# Antibody mutations against the uncharacterized FAD-binding protein C1783.01

The target is the uncharacterized FAD-binding protein C1783.01 of Schizosaccharomyces pombe.

Target sequence: YGIFAAPILDVRVLTNPGAVKRTYNLCLDISKYPLLEGKDWKIGGSFGIMPPNSDAEVLHLAHLLKIPQHELYVTKVLRTNGGRWPTIWGEDKPRCLYTSLYHIFKWCSDFISKPPTKSLIRLLAEHTLNPVEKSVLLALSDFRQDESYCRICTQSCVTLPDILEAFPSCHPPVDHLISALPQLMPRWYSISNDPSLANKRLEMAFTVQEYHSPNGQSRTGICTGFLEDLALAFLKARHDGSLANKKFTVPMFRGVQQNPFAK

Starting antibody Fv, numbered sequentially along each chain: VH: EVQLVQSGAEVKKPGESLRISCKGSGYTFTEYYMHWVRQAPGQGLEWMGGISPNSGGTGYNQKFKGRVTISADKSISTAYLQWSSLKASDTAMYYCARSHDLGYEQNWFDPWGQGTLVTVSS VL: AIQLTQSPSSLSASVGDRVTITCSATQSLSYMHWYLQKPGQSPQLLIYLGSDRASGVPDRFSGSGSGTDFTLKISRVEAEDVGVYYCMQSLQYPWTFGQGTKVEIK

Modelled complex:
């Protein structure tokens, strides 16, 4: 199954005045969604969205890794070991992938939404020249205790870019880094309407997930931040009268949920 | 033409109740948010709170929470600001303002009502 | 709450002068909105989304800025431009205004 680029037909702001959290409703055009093996869409069903990393985050990571901008877009041949991107389609055979570092960081690698794994931090420590920096990274990667890792990495919402900034003597090989990074996973949303009654339109609501970086800056979750950016651009284009000149799409696919209580 | 027309000036004593109104015309009342903004004599502008006329959902600046009630009657395109017990410090000009709520950070007031002067003195 | 500080608090200008008003925020913003309250009137929208002029606003008014520092400029001030100018943020509730900048014409 492929990912479908669903056009946004409408955006509604659901956030009430004074609300702490921001909530939106999206209306998606699923009229051209390929129905090859599926159940019909139904209310309360689920679907997946494949959120990309932002270009700003990809370019920032490339800068921290000292990747020349022209090399970021060079086509490379990568051999997969199966089950990589996206694993939910059951891709289990090795194949050659013709892609760029840009596409890998944009669509395949999760370097923002999760703290680096201990194995990733160990890789970073092994490629860190400053002895003090190396010792800190080795302590964070110590599999025999979790206290430092939990306090610093998970509780403080540390990301790979945060570590690369804090440890300037860390220069990991990019191909090792790509192998160690988690795969970007889809995010799942509930269908809030009955699309069989709604002219093949799918409605969904989402709340923007916010958290704070170690230096106190506000950050958004990858998927809800991506969706909010699309929603804001759509709303502005509609207000400005430029909506017909722009395309707003959500990369999505139909989910099949196994109900463990269905008997 | 989009217009917000507010109720007339009020002179009240401390402890009295008051409800002022703001009627919107020239637009679909339920498609926009309505807000109340206070301007004390010789001072600046202060957001008090707002309402979604479609859902009835309200939000308040903590400074005014519990002191005022914001409501709307969408059948007559009217929003209200209400005090149960006025204080002398409530003497101010009160504006209603419609927001173009286009999502996060994309919100501003256009238009504003003409204002309602509330004077509270013994 | 996000505090907005305008500078100057007041100014006196001659017709034809260039006027610059600044607004500094305690947090980074993408957009600033600007209002003019003429004497005896309610506020009116001047600039929204940082640089977009409201309907009927002359092109002598312009808004710019990013991060924590924003400016409103009047390229050639006219007698009708008297009043108090306010900046406003809508990033975070409560929405807040600057303290105002009073503009007088000599």

All structures and binding changes described here are computed predictions, and none has been checked by experiment.

## Heavy-chain His35Phe

The starting design serves as the first template. Its heavy-chain His35, in CDR-H1, only grazes target Pro17. With phenylalanine there, computed binding goes down sharply, and the antibody can no longer be placed reliably on the target. The larger, nonpolar ring may disturb the floor of the binding site.

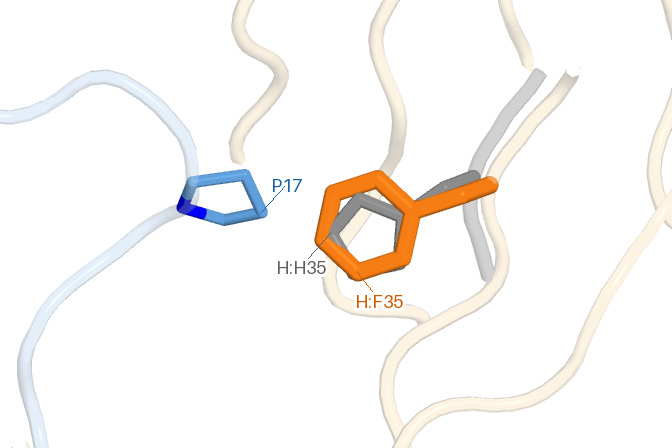
Heavy-chain His35Phe beside target Pro17, with the old side chain gray, the new one orange and target residues blue. Dashes in these pictures mark polar contacts in a single prediction; the text goes by what most predictions agree on, which may be fewer bonds.

## Heavy-chain His35Val + light-chain Tyr31Trp

Heavy-chain His35 now becomes valine, while tryptophan replaces light-chain Tyr31, a CDR-L1 residue that brushes target Lys236. Predicted binding is about the same, and the template stays.

Neither new residue holds a contact. Light-chain Tyr48 and Tyr93 gain hydrogen bonds to the target, while heavy-chain Tyr104 lets go of target Glu228 and heavy-chain Gln106 of target Leu232. Position 35 seems to accept a small hydrophobic side chain more readily than a large one.

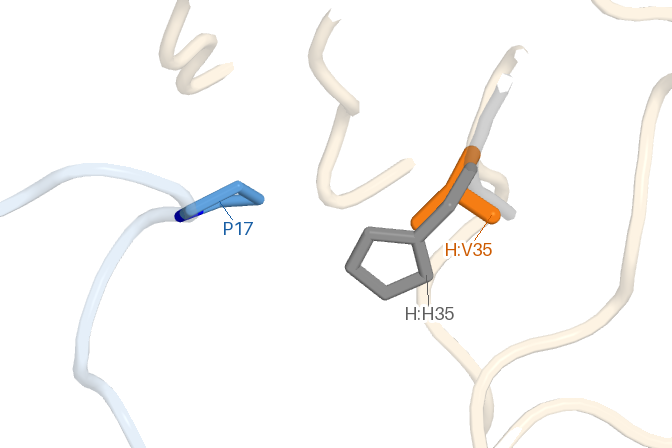
Heavy-chain His35Val with target Pro17.

## Heavy-chain Asp101Asn+Asn107Ser

Both mutations lie in CDR-H3, where Asp101 rests against target Val13 and Asn107 has no lasting partner. The mutant is predicted to bind better and becomes the template.

Asn101 only skims Val13, and Ser107 stays free of the target. Light-chain Tyr48 gains a hydrogen bond to target His239, while heavy-chain Tyr104 leaves target Glu228 and heavy-chain Gln106 loses its hydrogen bond to the backbone of target Leu232. Removing a charge beside a hydrophobic valine may help, though the two mutations are not separated here.

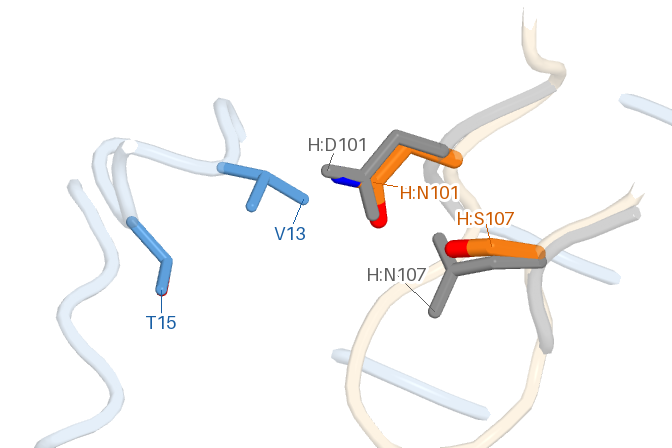
Heavy-chain Asp101Asn+Asn107Ser with target Val13 and Thr15.

## Heavy-chain Gln62Tyr+Tyr104Arg + light-chain Gln27Arg

Heavy-chain Tyr104, in CDR-H3, lies against target Arg22 and Leu232, and its backbone hydrogen-bonds to target Tyr24. Heavy-chain Gln62 in the framework and light-chain Gln27 in CDR-L1 make no stable contact. Replacing all three leaves computed binding level, so the template is kept.

Arg104 preserves the tyrosine's contacts and adds a salt bridge to target Glu228. Arg27 pairs with target Glu210 and hydrogen-bonds to target Ser218, while Tyr62 finds no partner. Repulsion between Arg104 and target Arg22, or the cost of desolvating charges, may offset these gains.

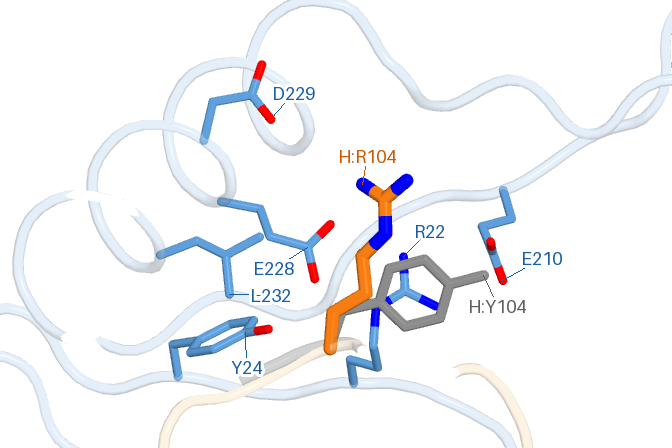
Heavy-chain Tyr104Arg among target Arg22, Tyr24, Glu210, Glu228, Asp229 and Leu232.

## Heavy-chain Ser107Asn + light-chain Gln27Arg

Heavy-chain Ser107 reverts to asparagine and light-chain Gln27 becomes arginine; neither old residue engages the target. The mutant is predicted to bind about as well as the template and is set aside.

This time Arg27 merely brushes target Ser218. Heavy-chain Tyr104 and Gln106 recover their starting contacts, and light-chain Tyr48 loses its hydrogen bond. The result suggests that Ser107 is dispensable for the earlier gain.

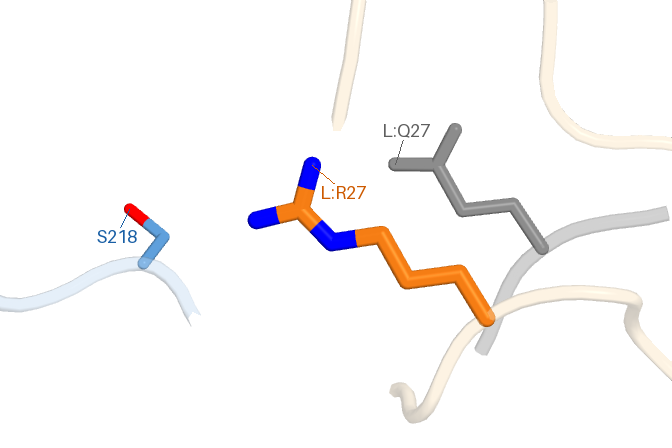
Light-chain Gln27Arg with target Ser218.

## Light-chain Tyr93Ile

Light-chain Tyr93, in CDR-L3, lies over target Pro17 and Gly18. The isoleucine mutant is predicted to bind far worse and has no dependable docked position. Aromatic rings stack well on proline and exposed backbone, and a branched aliphatic side chain probably cannot supply that flat face.

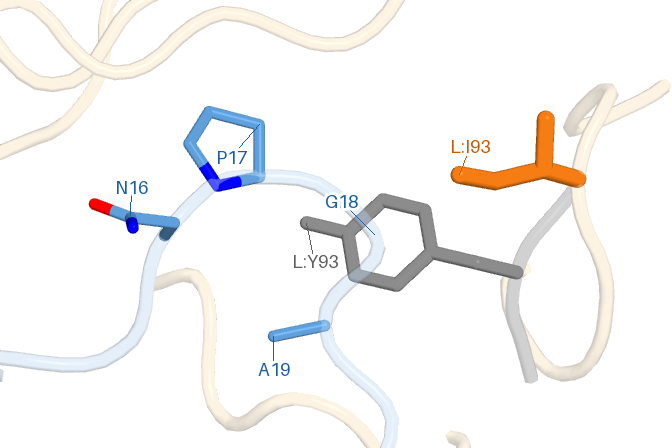
Light-chain Tyr93Ile with target Asn16, Pro17, Gly18 and Ala19.

## Heavy-chain Asn101Asp+Tyr104Arg + light-chain Gln27Arg

Heavy-chain Asn101, at the edge of target Val13, reverts to aspartate. Arginines replace the unengaged light-chain Gln27 and heavy-chain Tyr104, which contacts target Arg22, Tyr24 and Leu232. Computed binding hardly moves, and the template stands.

Arg104 now forms salt bridges with target Glu228 and Asp229, Asp101 grazes Val13, and Arg27 holds nothing. A benefit at 104 may cancel a cost at 101, but the combination leaves this open.

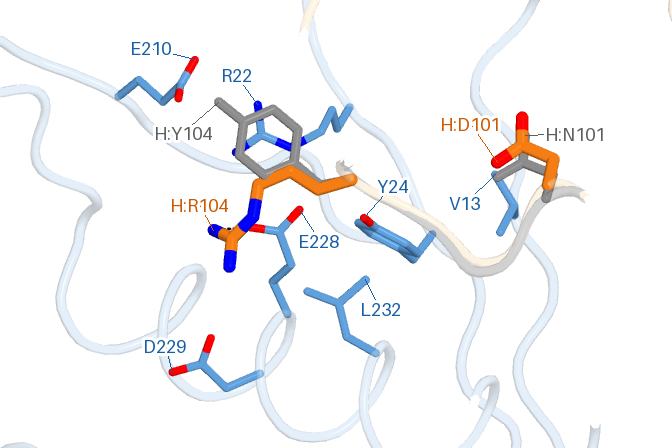
Heavy-chain Asn101Asp+Tyr104Arg with target Val13, Arg22, Tyr24, Glu228, Asp229 and Leu232.

## Heavy-chain Tyr104Arg + light-chain Ser28Trp

Arginine again replaces heavy-chain Tyr104 beside target Arg22 and Leu232, and tryptophan replaces light-chain Ser28, a CDR-L1 residue with no regular contact. Computed binding goes up slightly, making this the template.

Arg104 bridges to target Glu228 and Asp229, whereas Trp28 stays off the target. As in the other Arg104 mutants, heavy-chain Gln106 regains its hydrogen bond and light-chain Tyr48 loses its own. Charge pairing is a plausible contributor, although Arg104 brings no net gain in the earlier combinations.

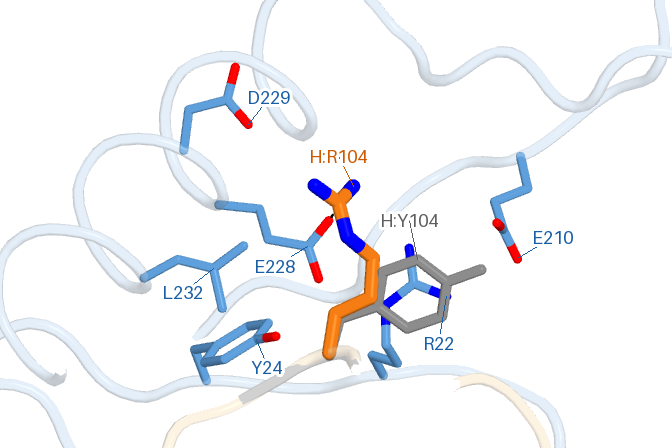
Heavy-chain Tyr104Arg with target Arg22, Tyr24, Glu210, Glu228, Asp229 and Leu232.

## Heavy-chain Asn101Asp+Ser107Asn + light-chain Gln27Arg+Trp28Tyr+Leu91Tyr

Two heavy-chain reversions accompany three mutations in CDR-L1 and CDR-L3. Of the old residues, only heavy-chain Asn101 has a steady partner, target Val13. The mutant is predicted to bind slightly better, and all five mutations are carried forward.

Asp101 keeps that contact. Light-chain Tyr91 lightly meets target Arg22, Glu210 and Ser218, and Arg27 also brushes Ser218; the other new residues remain unengaged. A broader rim of contact may help, but no single mutation can be credited.

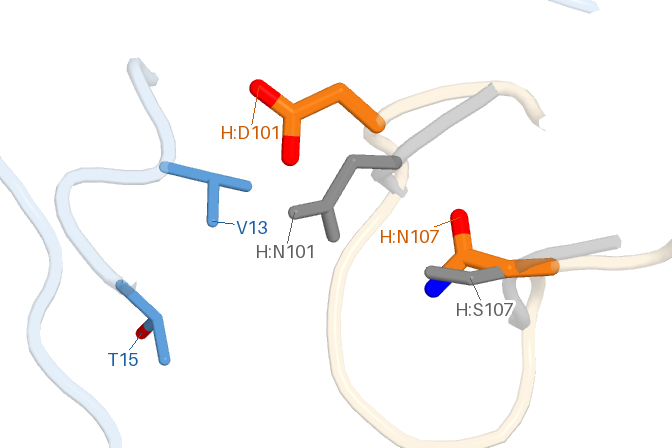
Heavy-chain Asn101Asp+Ser107Asn with target Val13 and Thr15.

## Heavy-chain Ser99Thr + light-chain Arg27Gln+Tyr28Ser

Heavy-chain Ser99, at the base of CDR-H3, gains a methyl group, and light-chain positions 27 and 28 revert. Only Arg27 reaches the target beforehand, faintly, at Ser218. Computed binding goes down steeply, with no trustworthy model of the complex.

Since Gln27 and Ser28 are tolerated in earlier templates, suspicion falls on Thr99, whose branching may distort the loop.

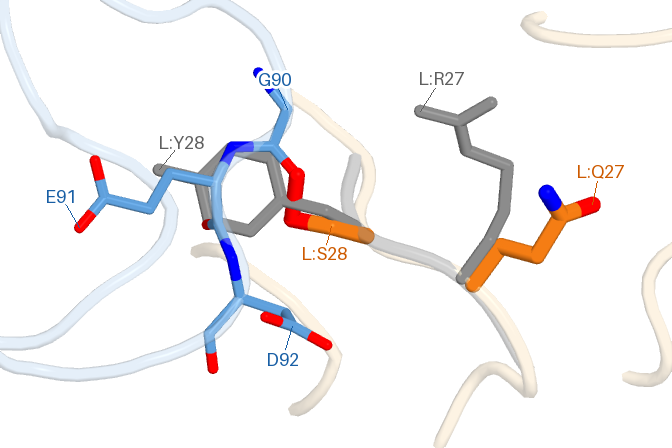
Light-chain Arg27Gln+Tyr28Ser, with the template overlaid on the mutant and target Gly90, Glu91 and Asp92 drawn.

## Heavy-chain His100Tyr + light-chain Tyr28Ser

Tyrosine replaces heavy-chain His100, a CDR-H3 residue that leans on target His239, and the unengaged light-chain Tyr28 becomes serine. There is no appreciable change in predicted binding, and the template is retained. Tyr100 keeps the His239 contact, so either ring appears to serve, while Ser28 stays clear of the target.

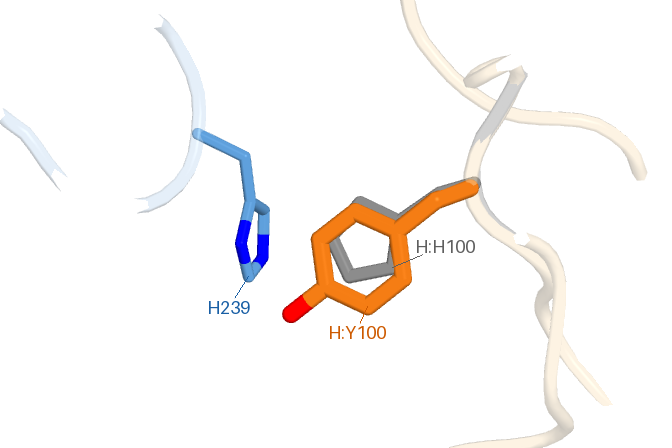
Heavy-chain His100Tyr with target His239.

## Heavy-chain Asp101Gln + light-chain Tyr28Ser

The same light-chain reversion accompanies glutamine in place of heavy-chain Asp101, which sits against target Val13. Computed binding holds steady, and neither mutation is kept. Gln101 still meets Val13, which suggests that removing the charge is not sufficient by itself and that side-chain length may also matter.

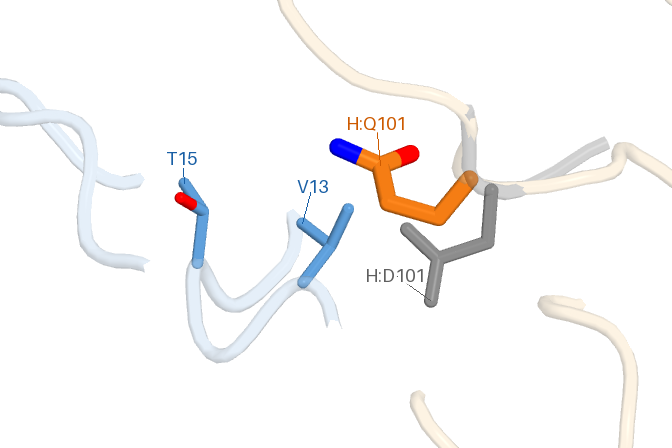
Heavy-chain Asp101Gln with target Val13 and Thr15.

## Heavy-chain Arg104Gln

In the template, heavy-chain Arg104 lies along target Arg22, Glu228 and Leu232 and forms a salt bridge with Glu228. The glutamine mutant is predicted to bind worse.

Gln104 retains the Arg22 contact and the backbone hydrogen bond to target Tyr24, but loses Glu228 and Leu232. Light-chain Asp52 also comes near the like-charged target Asp240. Tyrosine and arginine both reach Leu232, so reach probably matters here alongside charge.

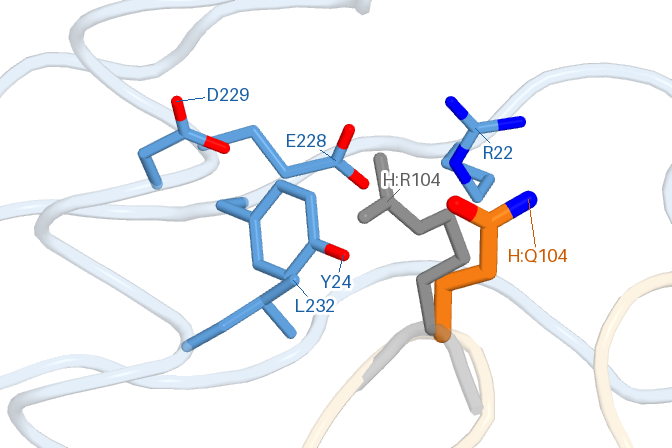
Heavy-chain Arg104Gln with target Arg22, Tyr24, Glu228, Asp229 and Leu232.

## Light-chain Arg27Gln+Tyr28Ser+Ser90His

The two CDR-L1 reversions now accompany histidine at light-chain Ser90 in CDR-L3. Among the old residues, only Arg27 touches the target, lightly, at Ser218. A large drop in computed binding follows, and the antibody's placement becomes uncertain.

His90 is the likeliest cause, because the reversions are tolerated elsewhere. Its bulk may displace the loop that carries light-chain Tyr93.

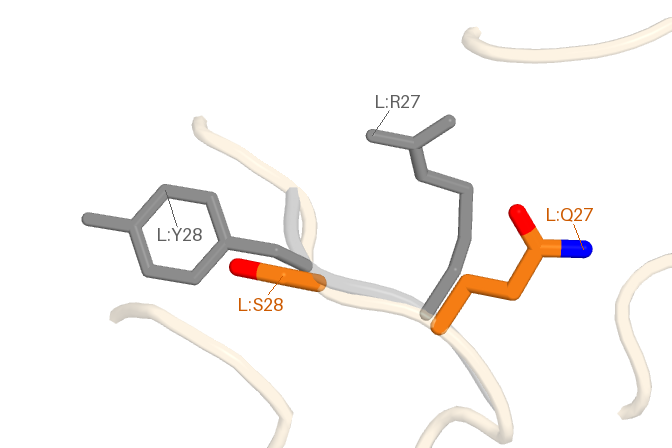
Light-chain Arg27Gln+Tyr28Ser, with the template overlaid on the mutant and no target residue drawn.

## Heavy-chain Gln62Tyr+Asp101Asn

Heavy-chain Gln62, a framework residue without a target partner, becomes tyrosine, and Asp101, against target Val13, becomes asparagine. Computed binding goes up, and the mutant takes over as template.

Tyr62 stays unengaged and Asn101 keeps the Val13 contact, so the contacts do not explain the gain. Asp101Asn also appears in an earlier improvement, hinting that a short neutral amide suits this spot, but it is never tested alone.

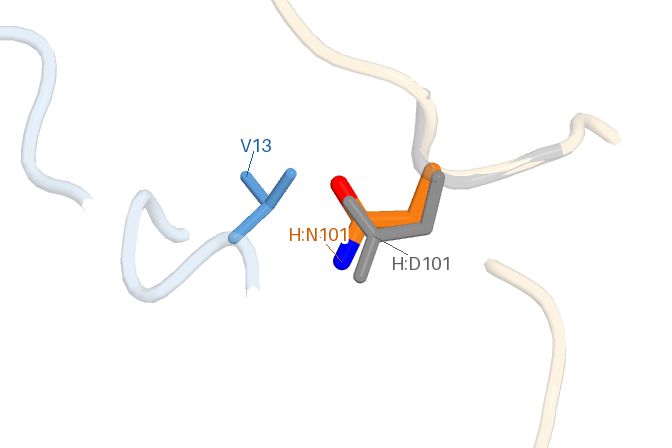
Heavy-chain Asp101Asn with target Val13.

## Heavy-chain Tyr33Ser+Leu102Val

Heavy-chain Tyr33, in CDR-H1, covers target Pro17 and hydrogen-bonds to the backbone of target Thr15. Heavy-chain Leu102, in CDR-H3, nestles against target Leu235 and His239. With both shortened, the antibody is predicted to bind far worse and adopts no well-defined position.

Serine probably cannot replace the ring, and valine may fall short of the target helix. Either loss, or both, could be responsible.

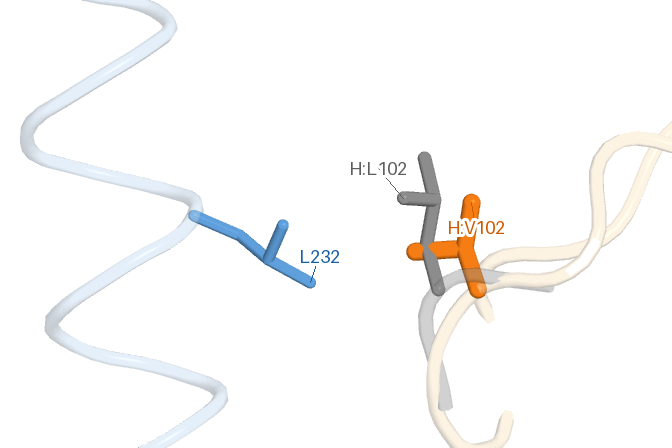
Heavy-chain Leu102Val, with the template overlaid on the mutant and target Leu232 drawn.

## Heavy-chain Gly59Met

Heavy-chain Gly59, in CDR-H2, makes a backbone-to-backbone hydrogen bond with target Pro17. Methionine sends computed binding down sharply and leaves no reliable bound arrangement. Such a close approach of the two backbones probably leaves no room for a long side chain.

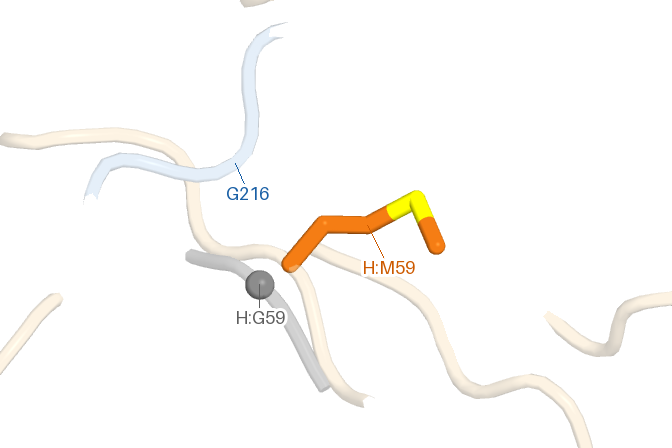
Heavy-chain Gly59Met, with the template overlaid on the mutant and target Gly216 drawn.

## The final design and what the target favors

The best design carries heavy-chain Gln62Tyr+Asp101Asn+Tyr104Arg and light-chain Gln27Arg+Ser28Tyr+Leu91Tyr. It is predicted to bind far better than the starting antibody, and its interface is modelled with confidence.

Final sequence: VH: EVQLVQSGAEVKKPGESLRISCKGSGYTFTEYYMHWVRQAPGQGLEWMGGISPNSGGTGYNYKFKGRVTISADKSISTAYLQWSSLKASDTAMYYCARSHNLGREQNWFDPWGQGTLVTVSS VL: AIQLTQSPSSLSASVGDRVTITCSATRYLSYMHWYLQKPGQSPQLLIYLGSDRASGVPDRFSGSGSGTDFTLKISRVEAEDVGVYYCMQSYQYPWTFGQGTKVEIK

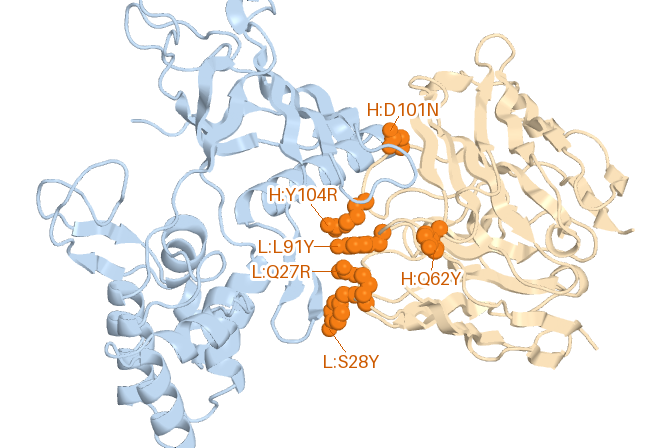
The final complex, with the target pale blue, the antibody pale orange and side chains that differ from the start as orange spheres.

The predictions favor a binder that holds two neighboring surfaces. On the target loop from Thr15 to Gly18, they favor aromatic rings at light-chain 93 and probably heavy-chain 33, with glycine at heavy-chain 59. Heavy-chain Ser55 adds a hydrogen bond to target Asn16, though its importance is untested.

On the helical surface from target Glu228 to His239, they favor a long side chain at heavy-chain 104, with arginine reaching both target Leu232 and Glu228. Around target His239, the models retain heavy-chain Leu102 and Trp108 and accept histidine or tyrosine at heavy-chain 100. Beside target Val13, asparagine is the tentative preference at heavy-chain 101, while light-chain 27 and 28 tolerate variety.

The predictions argue against removing the rings around target Pro17, adding bulk at heavy-chain 59, or shortening the CDR-H3 residues that reach the helix. They also counsel against enlarging heavy-chain His35 and, less certainly, heavy-chain Ser99 and light-chain Ser90, which make little or no target contact but probably support the loops that do.